# A nanobody against glutamyl-tRNA amidotransferase, swap by swap

The starting design is a nanobody that lays its three CDR loops and part of its framework across a mostly helical surface. That surface belongs to glutamyl-tRNA amidotransferase from Candidatus Woesebacteria, possibly represented here by a single domain.

Target sequence: MKAKDEIRLSTFRLLSSALNYEFIAKQHKLNEEEELVVVKKEAKKRKDAIEALRLAQGKPTSSGSNMDERIKREEQELTILQEFLPPEIPDEELRKLVDEAIKEADLPADATHQALQAGMGKVIGAVMAKTKGQADGGKVAEMVKGYFK

Starting nanobody: EVQLVESGGGLVQPGGSLRLSCAASRFTFSEYIMYWVRQAPGKGLEWVSEIDDDGTGTKYPDSVKGRFTISRDNAKNTLYLQMNSLRPEDTAVYYCAAISVRSRGGRLVVSRYRGQGTLVTVSS

This is the structural model for those sequences.
Amino acid sequence: MKAKDEIRLSTFRLLSSALNYEFIAKQHKLNEEEELVVVKKEAKKRKDAIEALRLAQGKPTSSGSNMDERIKREEQELTILQEFLPPEIPDEELRKLVDEAIKEADLPADATHQALQAGMGKVIGAVMAKTKGQADGGKVAEMVKGYFK
Amino acid sequence: EVQLVESGGGLVQPGGSLRLSCAASRFTFSEYIMYWVRQAPGKGLEWVSEIDDDGTGTKYPDSVKGRFTISRDNAKNTLYLQMNSLRPEDTAVYYCAAISVRSRGGRLVVSRYRGQGTLVTVSS
């Protein structure tokens, strides 16, 4: 319990600094929604760092033991930040919802570029509605775009 | 009620030095990240320096790095800013401030305080 408290305290220090920078940049007190945007941004930084470290592990120049410790630390910080964020839907479940929404949209294979853009917006909106806001809109948009290439 | 009281401001020549102090009371000083912000005439708040709750980590923007030094004495509940090689653009009201983040029932709780400020004027 006390060892976990050290990582938790360190994570709250980082979050305090990030919130302070955002407050100063905006020149006004942050509301709860604005605070959560900062938390989400900090969580994304950890996700990106974990991804980069895992890619580097497969390279001849990687330092394996240092990479594992770095990844574990980033994952612990991410878990703490995620306490304040809505739960994420697993990628496999999200892909199924995207597939369903695409089928329901029934877009023609020869659709114009403008029609495809409008159709993607409808698909993204339908997926967000089905997840009740529990999915990252950027991730949904990326999956939908990948389907339409 | 929480109090942060700044002192040590005044008129100083370019190239001179000043040391600001901030006396804190009625909150657990050692649990807060402390920082200095300043507001030049007609401008918004500008971050000047930040120090971790235990005093081990400090941060500065490029505009003051190497000239300003933040420090704290948790036993005396006091925050300091040593300002050297002062320039006319350092003229501002300087505020002592505190921030802490906690979790209560899965909700983020942010506590912040700011003092009334002390005026620093750098002029010939």

Numbering runs sequentially along each chain, and residues belong to the nanobody unless marked as the target's. Nothing here is measured: the structures are predicted, and each outcome comes from comparing computed interfaces.

In CDR1, Ile33 rests against target Arg13 and Tyr35 hydrogen-bonds to target Asn20. In CDR2, Asp53 and Asp54 form salt bridges with the same arginine, while Glu50 hydrogen-bonds to target Ser17. The framework covers target Ile24, and CDR3 reaches target Phe12, Ser16 and Phe84. Each trial modifies the best design so far, called the reference.

## CDR3 and the target's helical face

What happens with histidine in place of Ser103, in CDR3?

Prediction: The variant ranks lower, and the reference stays. Serine fits against target Phe12 and Phe84, whereas the histidine variant cannot be placed reliably. A ring may be too bulky beside those aromatic side chains.

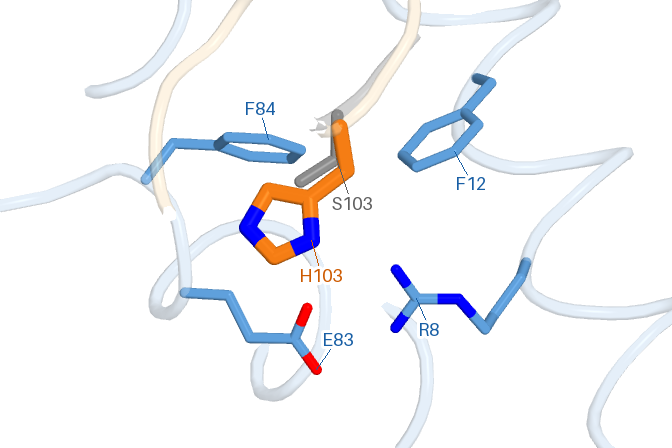
Histidine in place of Ser103 near target Phe12 and Phe84, with the old side chain gray, the new one orange and target residues blue. Each close-up shows one of several predicted models, with close polar atoms joined by dashes; the description keeps to bonds found in a majority of the models.

What about valine in place of Asp52 in CDR2, with leucine in place of Ser111 and aspartate in place of Arg112 in CDR3?

Prediction: This design is expected to be a stronger binder and becomes the reference. Arg112 leans on target Phe23; aspartate instead forms a salt bridge with target Lys29, and Val110 gains contact with target Leu19. Neither Val52 nor Leu111 touches the target steadily. A negative charge near lysine plausibly helps, but the trial cannot apportion credit.

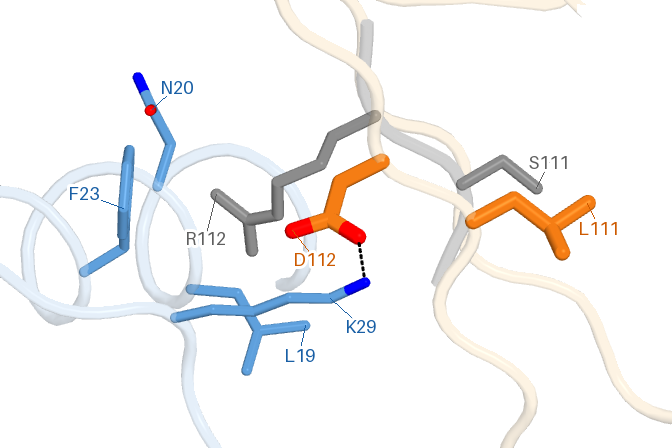
Aspartate in place of Arg112 and leucine in place of Ser111, with target Leu19, Phe23 and Lys29.

How does CDR3 respond to asparagine in place of Ser100, tryptophan in place of Arg107 and histidine in place of Val110?

Prediction: The calculation strongly disfavors the set. Ser100 and Arg107 only graze the target, while Val110 sits against target Leu19 and Glu35. The variant has no dependable pose, so disruption of that valine's packing is only a possibility.

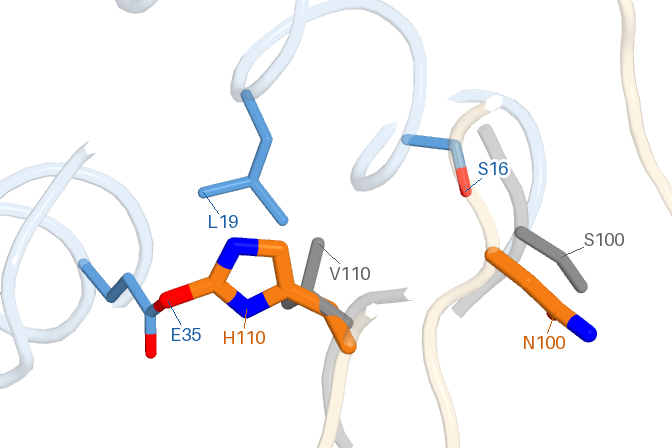
Histidine in place of Val110 and asparagine in place of Ser100, with target Ser16, Leu19 and Glu35.

And tyrosine in place of Val101, alone in the same loop?

Prediction: Affinity is expected to fall sharply. Valine lies against target Ser16, and with tyrosine no convincing arrangement emerges. The helix surface may leave room for a compact side chain but not a phenol ring.

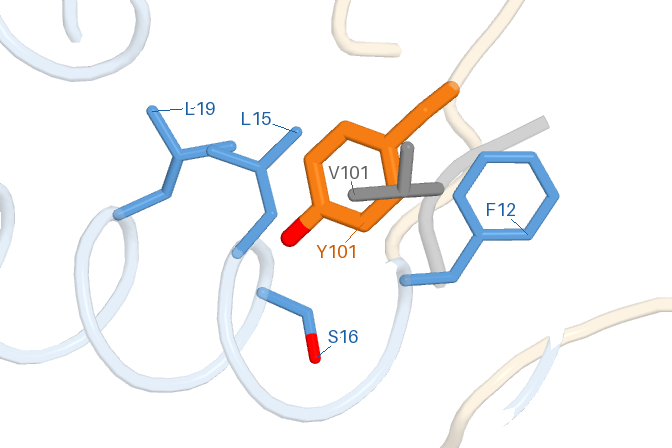
Tyrosine in place of Val101, with target Phe12, Leu15, Ser16 and Leu19.

## CDR1 and CDR2 around target Arg13 and Ser17

What follows from glutamine in place of Ile33, serine in place of Thr56 and alanine in place of Asp112, one swap in each CDR?

Prediction: The ranking is essentially unchanged, so none is kept. Residue 33 moves from target Arg13 to contact target Ser16 and hydrogen-bond to target Ser17, and Tyr35 redirects its bonding to the helix backbone. Ser56 only brushes the target. Meanwhile, the salt bridge to target Lys29 disappears, as does Leu45's backbone bond to target Gln27. Gains and losses may cancel.

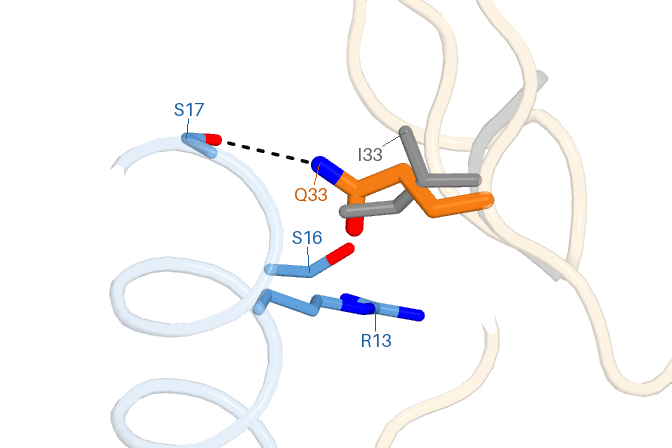
Glutamine in place of Ile33, with target Arg13, Ser16 and Ser17.

What does tyrosine in place of Glu50 do in CDR2?

Prediction: It ranks far lower. Glutamate hydrogen-bonds to target Ser17, whose hydroxyl is a natural partner for a carboxylate. The variant's pose is uncertain, but a rigid ring may be unable to reproduce that geometry.

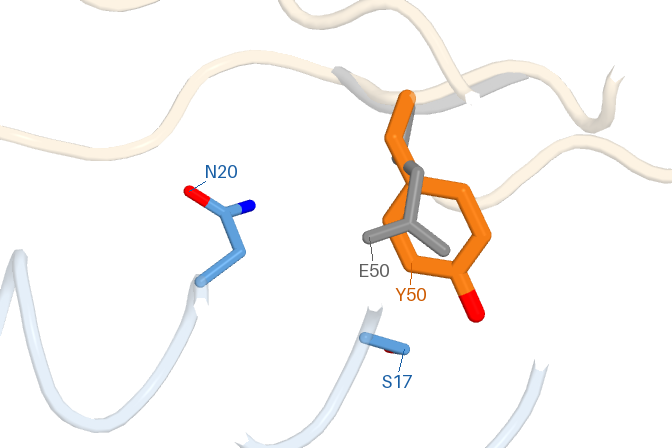
Tyrosine in place of Glu50, laid onto the earlier design's pose, with target Ser17 and Asn20.

How does alanine in place of Ile33 fare in CDR1?

Prediction: The swap is predicted to stabilize the complex and is carried forward. Alanine gives up isoleucine's contact with target Arg13 and just reaches target Ser16. Tyr35 trades its bond to target Asn20 for bonds to the target's Ser16 side chain and the backbone of target Ser16 and Ser17. Removing a branched side chain may let CDR1 settle differently, outweighing the lost Leu45 backbone bond and Asp112 salt bridge.

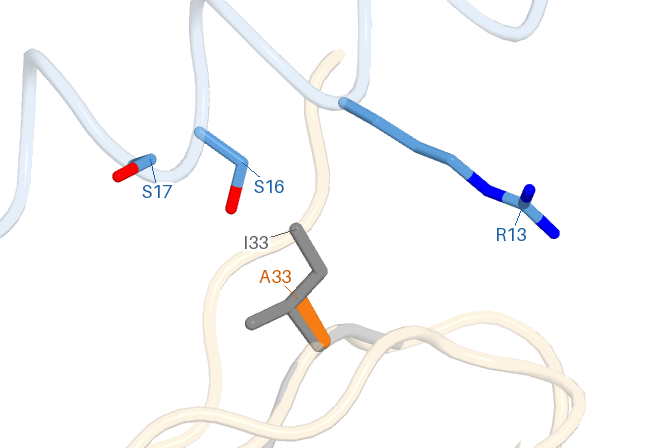
Alanine in place of Ile33, with target Arg13, Ser16 and Ser17.

## The aromatic patch and the edge of CDR2

What comes of glutamate in place of Ser103, back in CDR3?

Prediction: A much weaker binder is expected. Glutamate gains a salt bridge to target Arg8, but approaches the like charge of target Glu83 and loses serine's contact with target Phe12. Tyr35 also sheds some hydrogen bonds. A new ion pair apparently cannot pay for these costs.

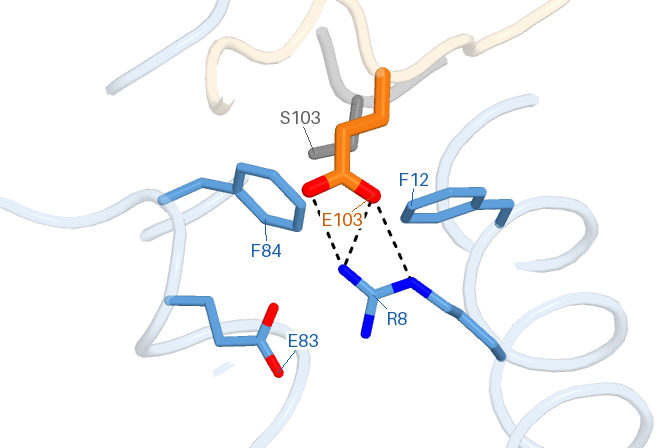
Glutamate in place of Ser103, with target Arg8, Phe12, Glu83 and Phe84.

Where does serine in place of Thr56, in CDR2, leave the design?

Prediction: It ranks about level, and threonine stays. Both side chains merely skim target Arg13, so the methyl group that distinguishes them probably does little.

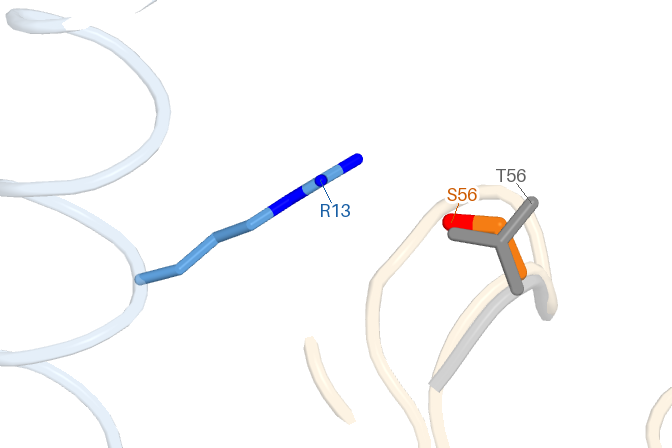
Serine in place of Thr56, with target Arg13.

What if glutamine in place of Ala33 accompanies two CDR3 swaps, phenylalanine in place of Arg102 and glutamate in place of Ser103?

Prediction: Together they are predicted to destabilize the complex greatly. Gln33 adds hydrogen bonds to target Ser17 and the backbone of target Arg13, while residue 102 makes no lasting contact in either form. Glu103 again pairs with target Arg8 close to target Glu83. Its showing as a single swap makes it the leading suspect.

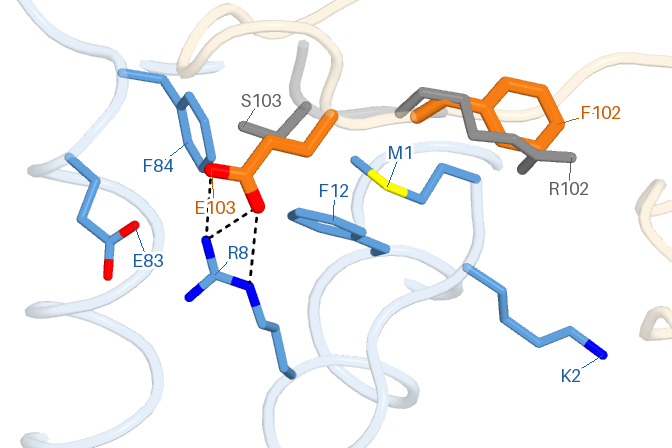
Glutamate in place of Ser103 and phenylalanine in place of Arg102, with target Arg8, Phe12, Glu83 and Phe84.

What about the opposite charge, arginine in place of Ser103?

Prediction: This also ranks far lower. Arginine forms a salt bridge with target Glu83 and still touches target Phe84, but leaves target Phe12, and Tyr35 loses its bond to the side chain of target Ser16. With histidine and both charges disfavored, size looks like the common problem.

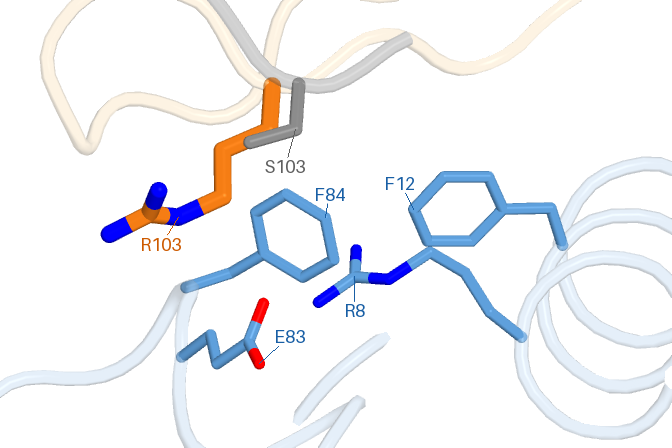
Arginine in place of Ser103, with target Arg8, Phe12, Glu83 and Phe84.

How do serine in place of Gly57, glutamate in place of Ser103 and lysine in place of Arg107 combine?

Prediction: They are expected to reduce affinity substantially. Residue 57, in CDR2, has no steady partner before or after. Glu103 again meets both target Arg8 and target Glu83, and Lys107 lacks the salt bridge that Arg107 makes with target Glu32 in this reference. Either CDR3 swap could contribute.

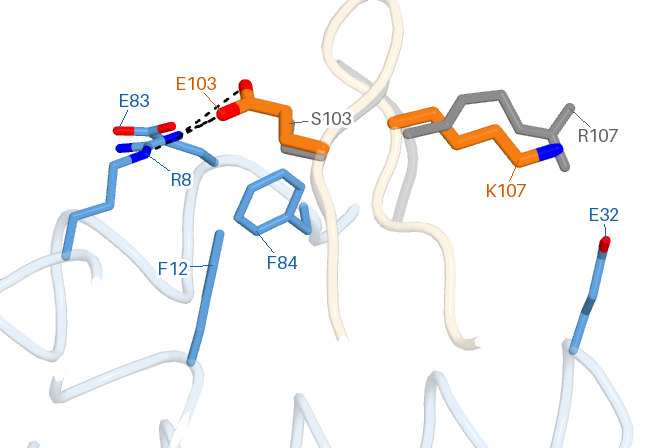
Glutamate in place of Ser103 and lysine in place of Arg107, with target Arg8, Glu32, Glu83 and Phe84.

## Across the three loops

What results from histidine in place of Tyr35, proline in place of Asp54 and tyrosine in place of Leu108?

Prediction: The combination is heavily disfavored by the calculation. In the reference, Tyr35 bonds to the helix, Asp54 pairs with target Arg13, and Leu108 rests on target Phe84. Histidine has a shorter reach, proline has no charge and tyrosine adds bulk, but without a trustworthy pose the cause stays open.

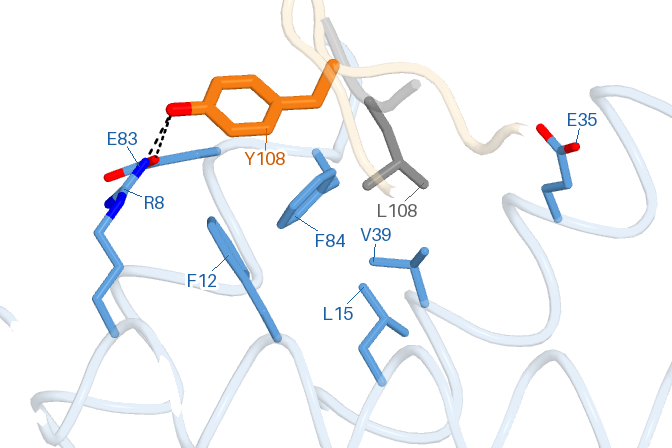
Tyrosine in place of Leu108, with target Phe12, Leu15, Val39 and Phe84.

Within CDR3, what about glycine in place of Ser100, lysine in place of Arg107 and glycine in place of Asp112?

Prediction: The design ranks far below the reference. Lysine preserves the salt bridge to target Glu32 this time, and the glycines replace residues with little or no contact, so the local contacts explain little. Tyr35 loses part of its hold on the helix, and added loop flexibility may also be costly.

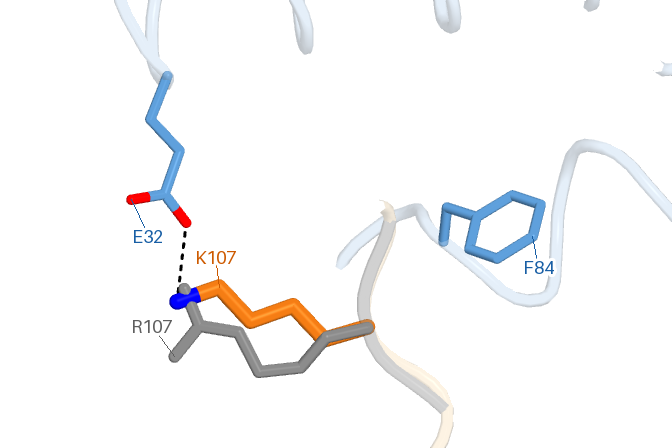
Lysine in place of Arg107, with target Glu32 and Phe84.

What is the effect of aspartate in place of Glu50, valine in place of Ile99 and leucine in place of Val110?

Prediction: The modelled complex is much less stable. Glu50 bonds to target Ser17, Ile99 covers target Ser16 and Asn20, and Val110 meets target Leu19 and Glu35. Their replacements cannot be positioned with confidence. Since each swap preserves chemical class, length and branching probably matter somewhere among them.

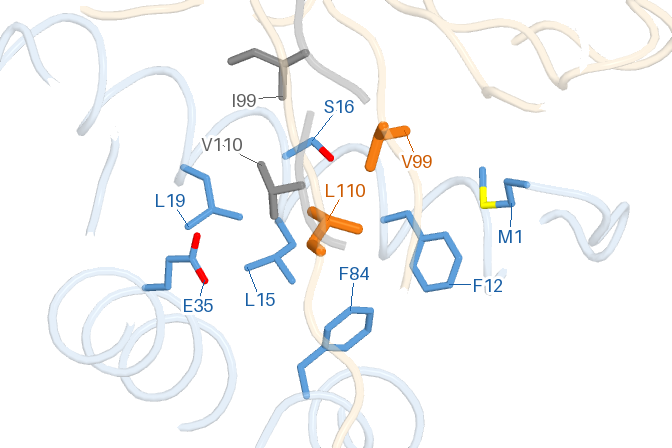
Leucine in place of Val110 and valine in place of Ile99, with target Ser16, Leu19 and Glu35.

How does the design fare with glutamine in place of Ala33, threonine in place of Val52 and glycine in place of Asp112?

Prediction: It is expected to bind far more weakly. Gln33 bonds to the backbone of target Arg13, and Thr52 lies against that arginine, as valine now does. Residue 112 remains marginal, while Val101 loses target Leu15 and framework Arg114 loses its bond to target Asn20. Gly112 recurs in a large loss, hinting at a loosened CDR3, though it is never tested alone.

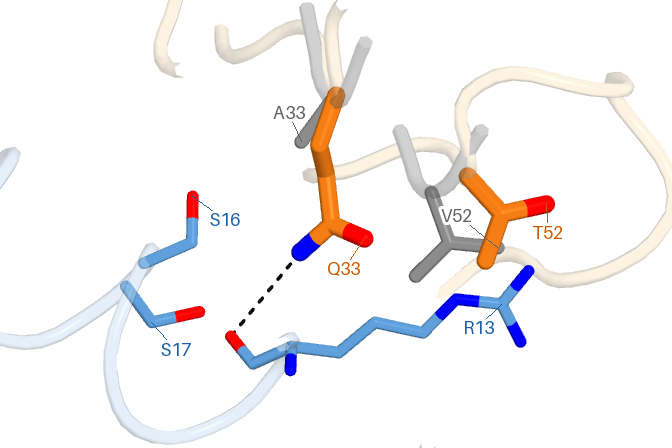
Glutamine in place of Ala33 and threonine in place of Val52, with target Arg13, Ser16 and Ser17.

And with glutamine in place of Ala33, glycine in place of Ser100 and phenylalanine in place of Arg102?

Prediction: These swaps are expected to enhance affinity, and all enter the reference. Gln33 bonds to the backbone of target Arg13 and nestles against target Arg13 and Ser16. Gly100 has no steady contact, and Phe102 only grazes target Phe12. Nearby, Ile99 reaches target Leu19, and the backbones of Ile99 and Asp112 bond to target Ser16 and Lys29, respectively. CDR3 may be seating more closely. Each swap also appears in a disfavored set, so context seems to matter.

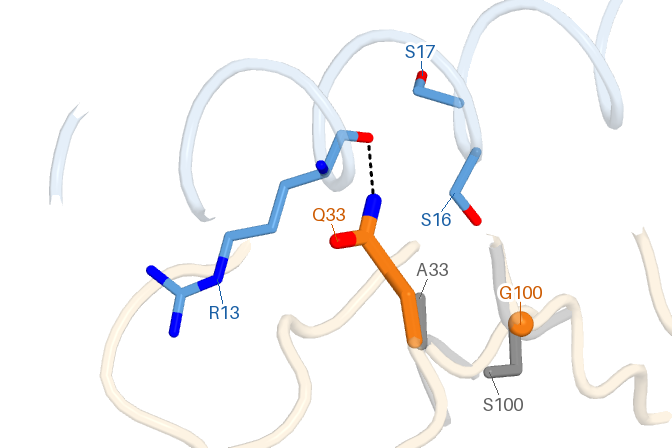
Glutamine in place of Ala33 and glycine in place of Ser100, with target Arg13, Ser16 and Ser17.

What happens with tyrosine in place of Val52, histidine in place of Ile99 and methionine in place of Gly106?

Prediction: The variant ranks much lower and is set aside. Tyr52 keeps the contact with target Arg13, and residue 106 stays peripheral. His99 bonds to target Ser16 through its side chain, but lacks isoleucine's backbone bond and contact with target Asn20. Gln33 and Tyr35 also lose bonds to the helix backbone, which new hydrogen bonds elsewhere apparently fail to offset.

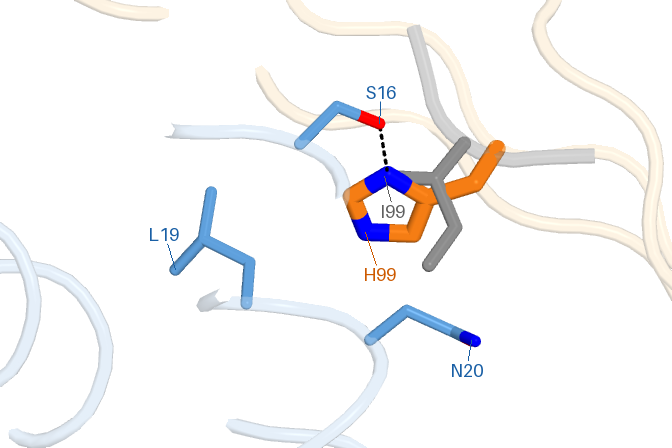
Histidine in place of Ile99, with target Ser16, Leu19 and Asn20.

## The whole interface

The best design carries Gln33, Val52, Gly100, Phe102, Leu111 and Asp112. It ranks far higher than the start, and its interface is predicted with moderate confidence.

Final nanobody: EVQLVESGGGLVQPGGSLRLSCAASRFTFSEYQMYWVRQAPGKGLEWVSEIVDDGTGTKYPDSVKGRFTISRDNAKNTLYLQMNSLRPEDTAVYYCAAIGVFSRGGRLVVLDYRGQGTLVTVSS

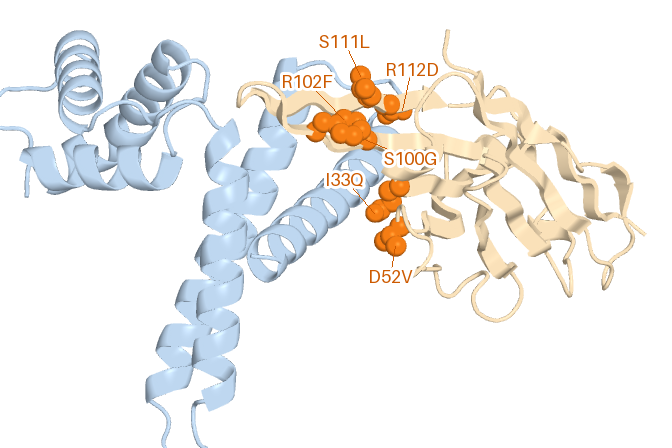
The final complex, with the target pale blue, the nanobody pale orange and side chains that differ from the start as orange spheres.

What does this target want? The predictions favor a polar grip on its helix: acidic Asp53 and Asp54 at target Arg13, Glu50 at target Ser17, and Tyr35 bonding around target Ser16. At position 33, alanine is favored over isoleucine, and glutamine does well alongside Gly100 and Phe102. Aliphatic Ile99, Val101, Leu108 and Val110 supply CDR3's packing, framework Val37 and Leu45 cover target Ile24, and small Ser103 suits target Phe12 and Phe84.

The predictions disfavor large or charged residues at 103, tyrosine at 50 or 101 and, less certainly, glycine at 112 or replacements for Ile99 and Val110. They give no reason to add a salt bridge at the expense of the surrounding fit.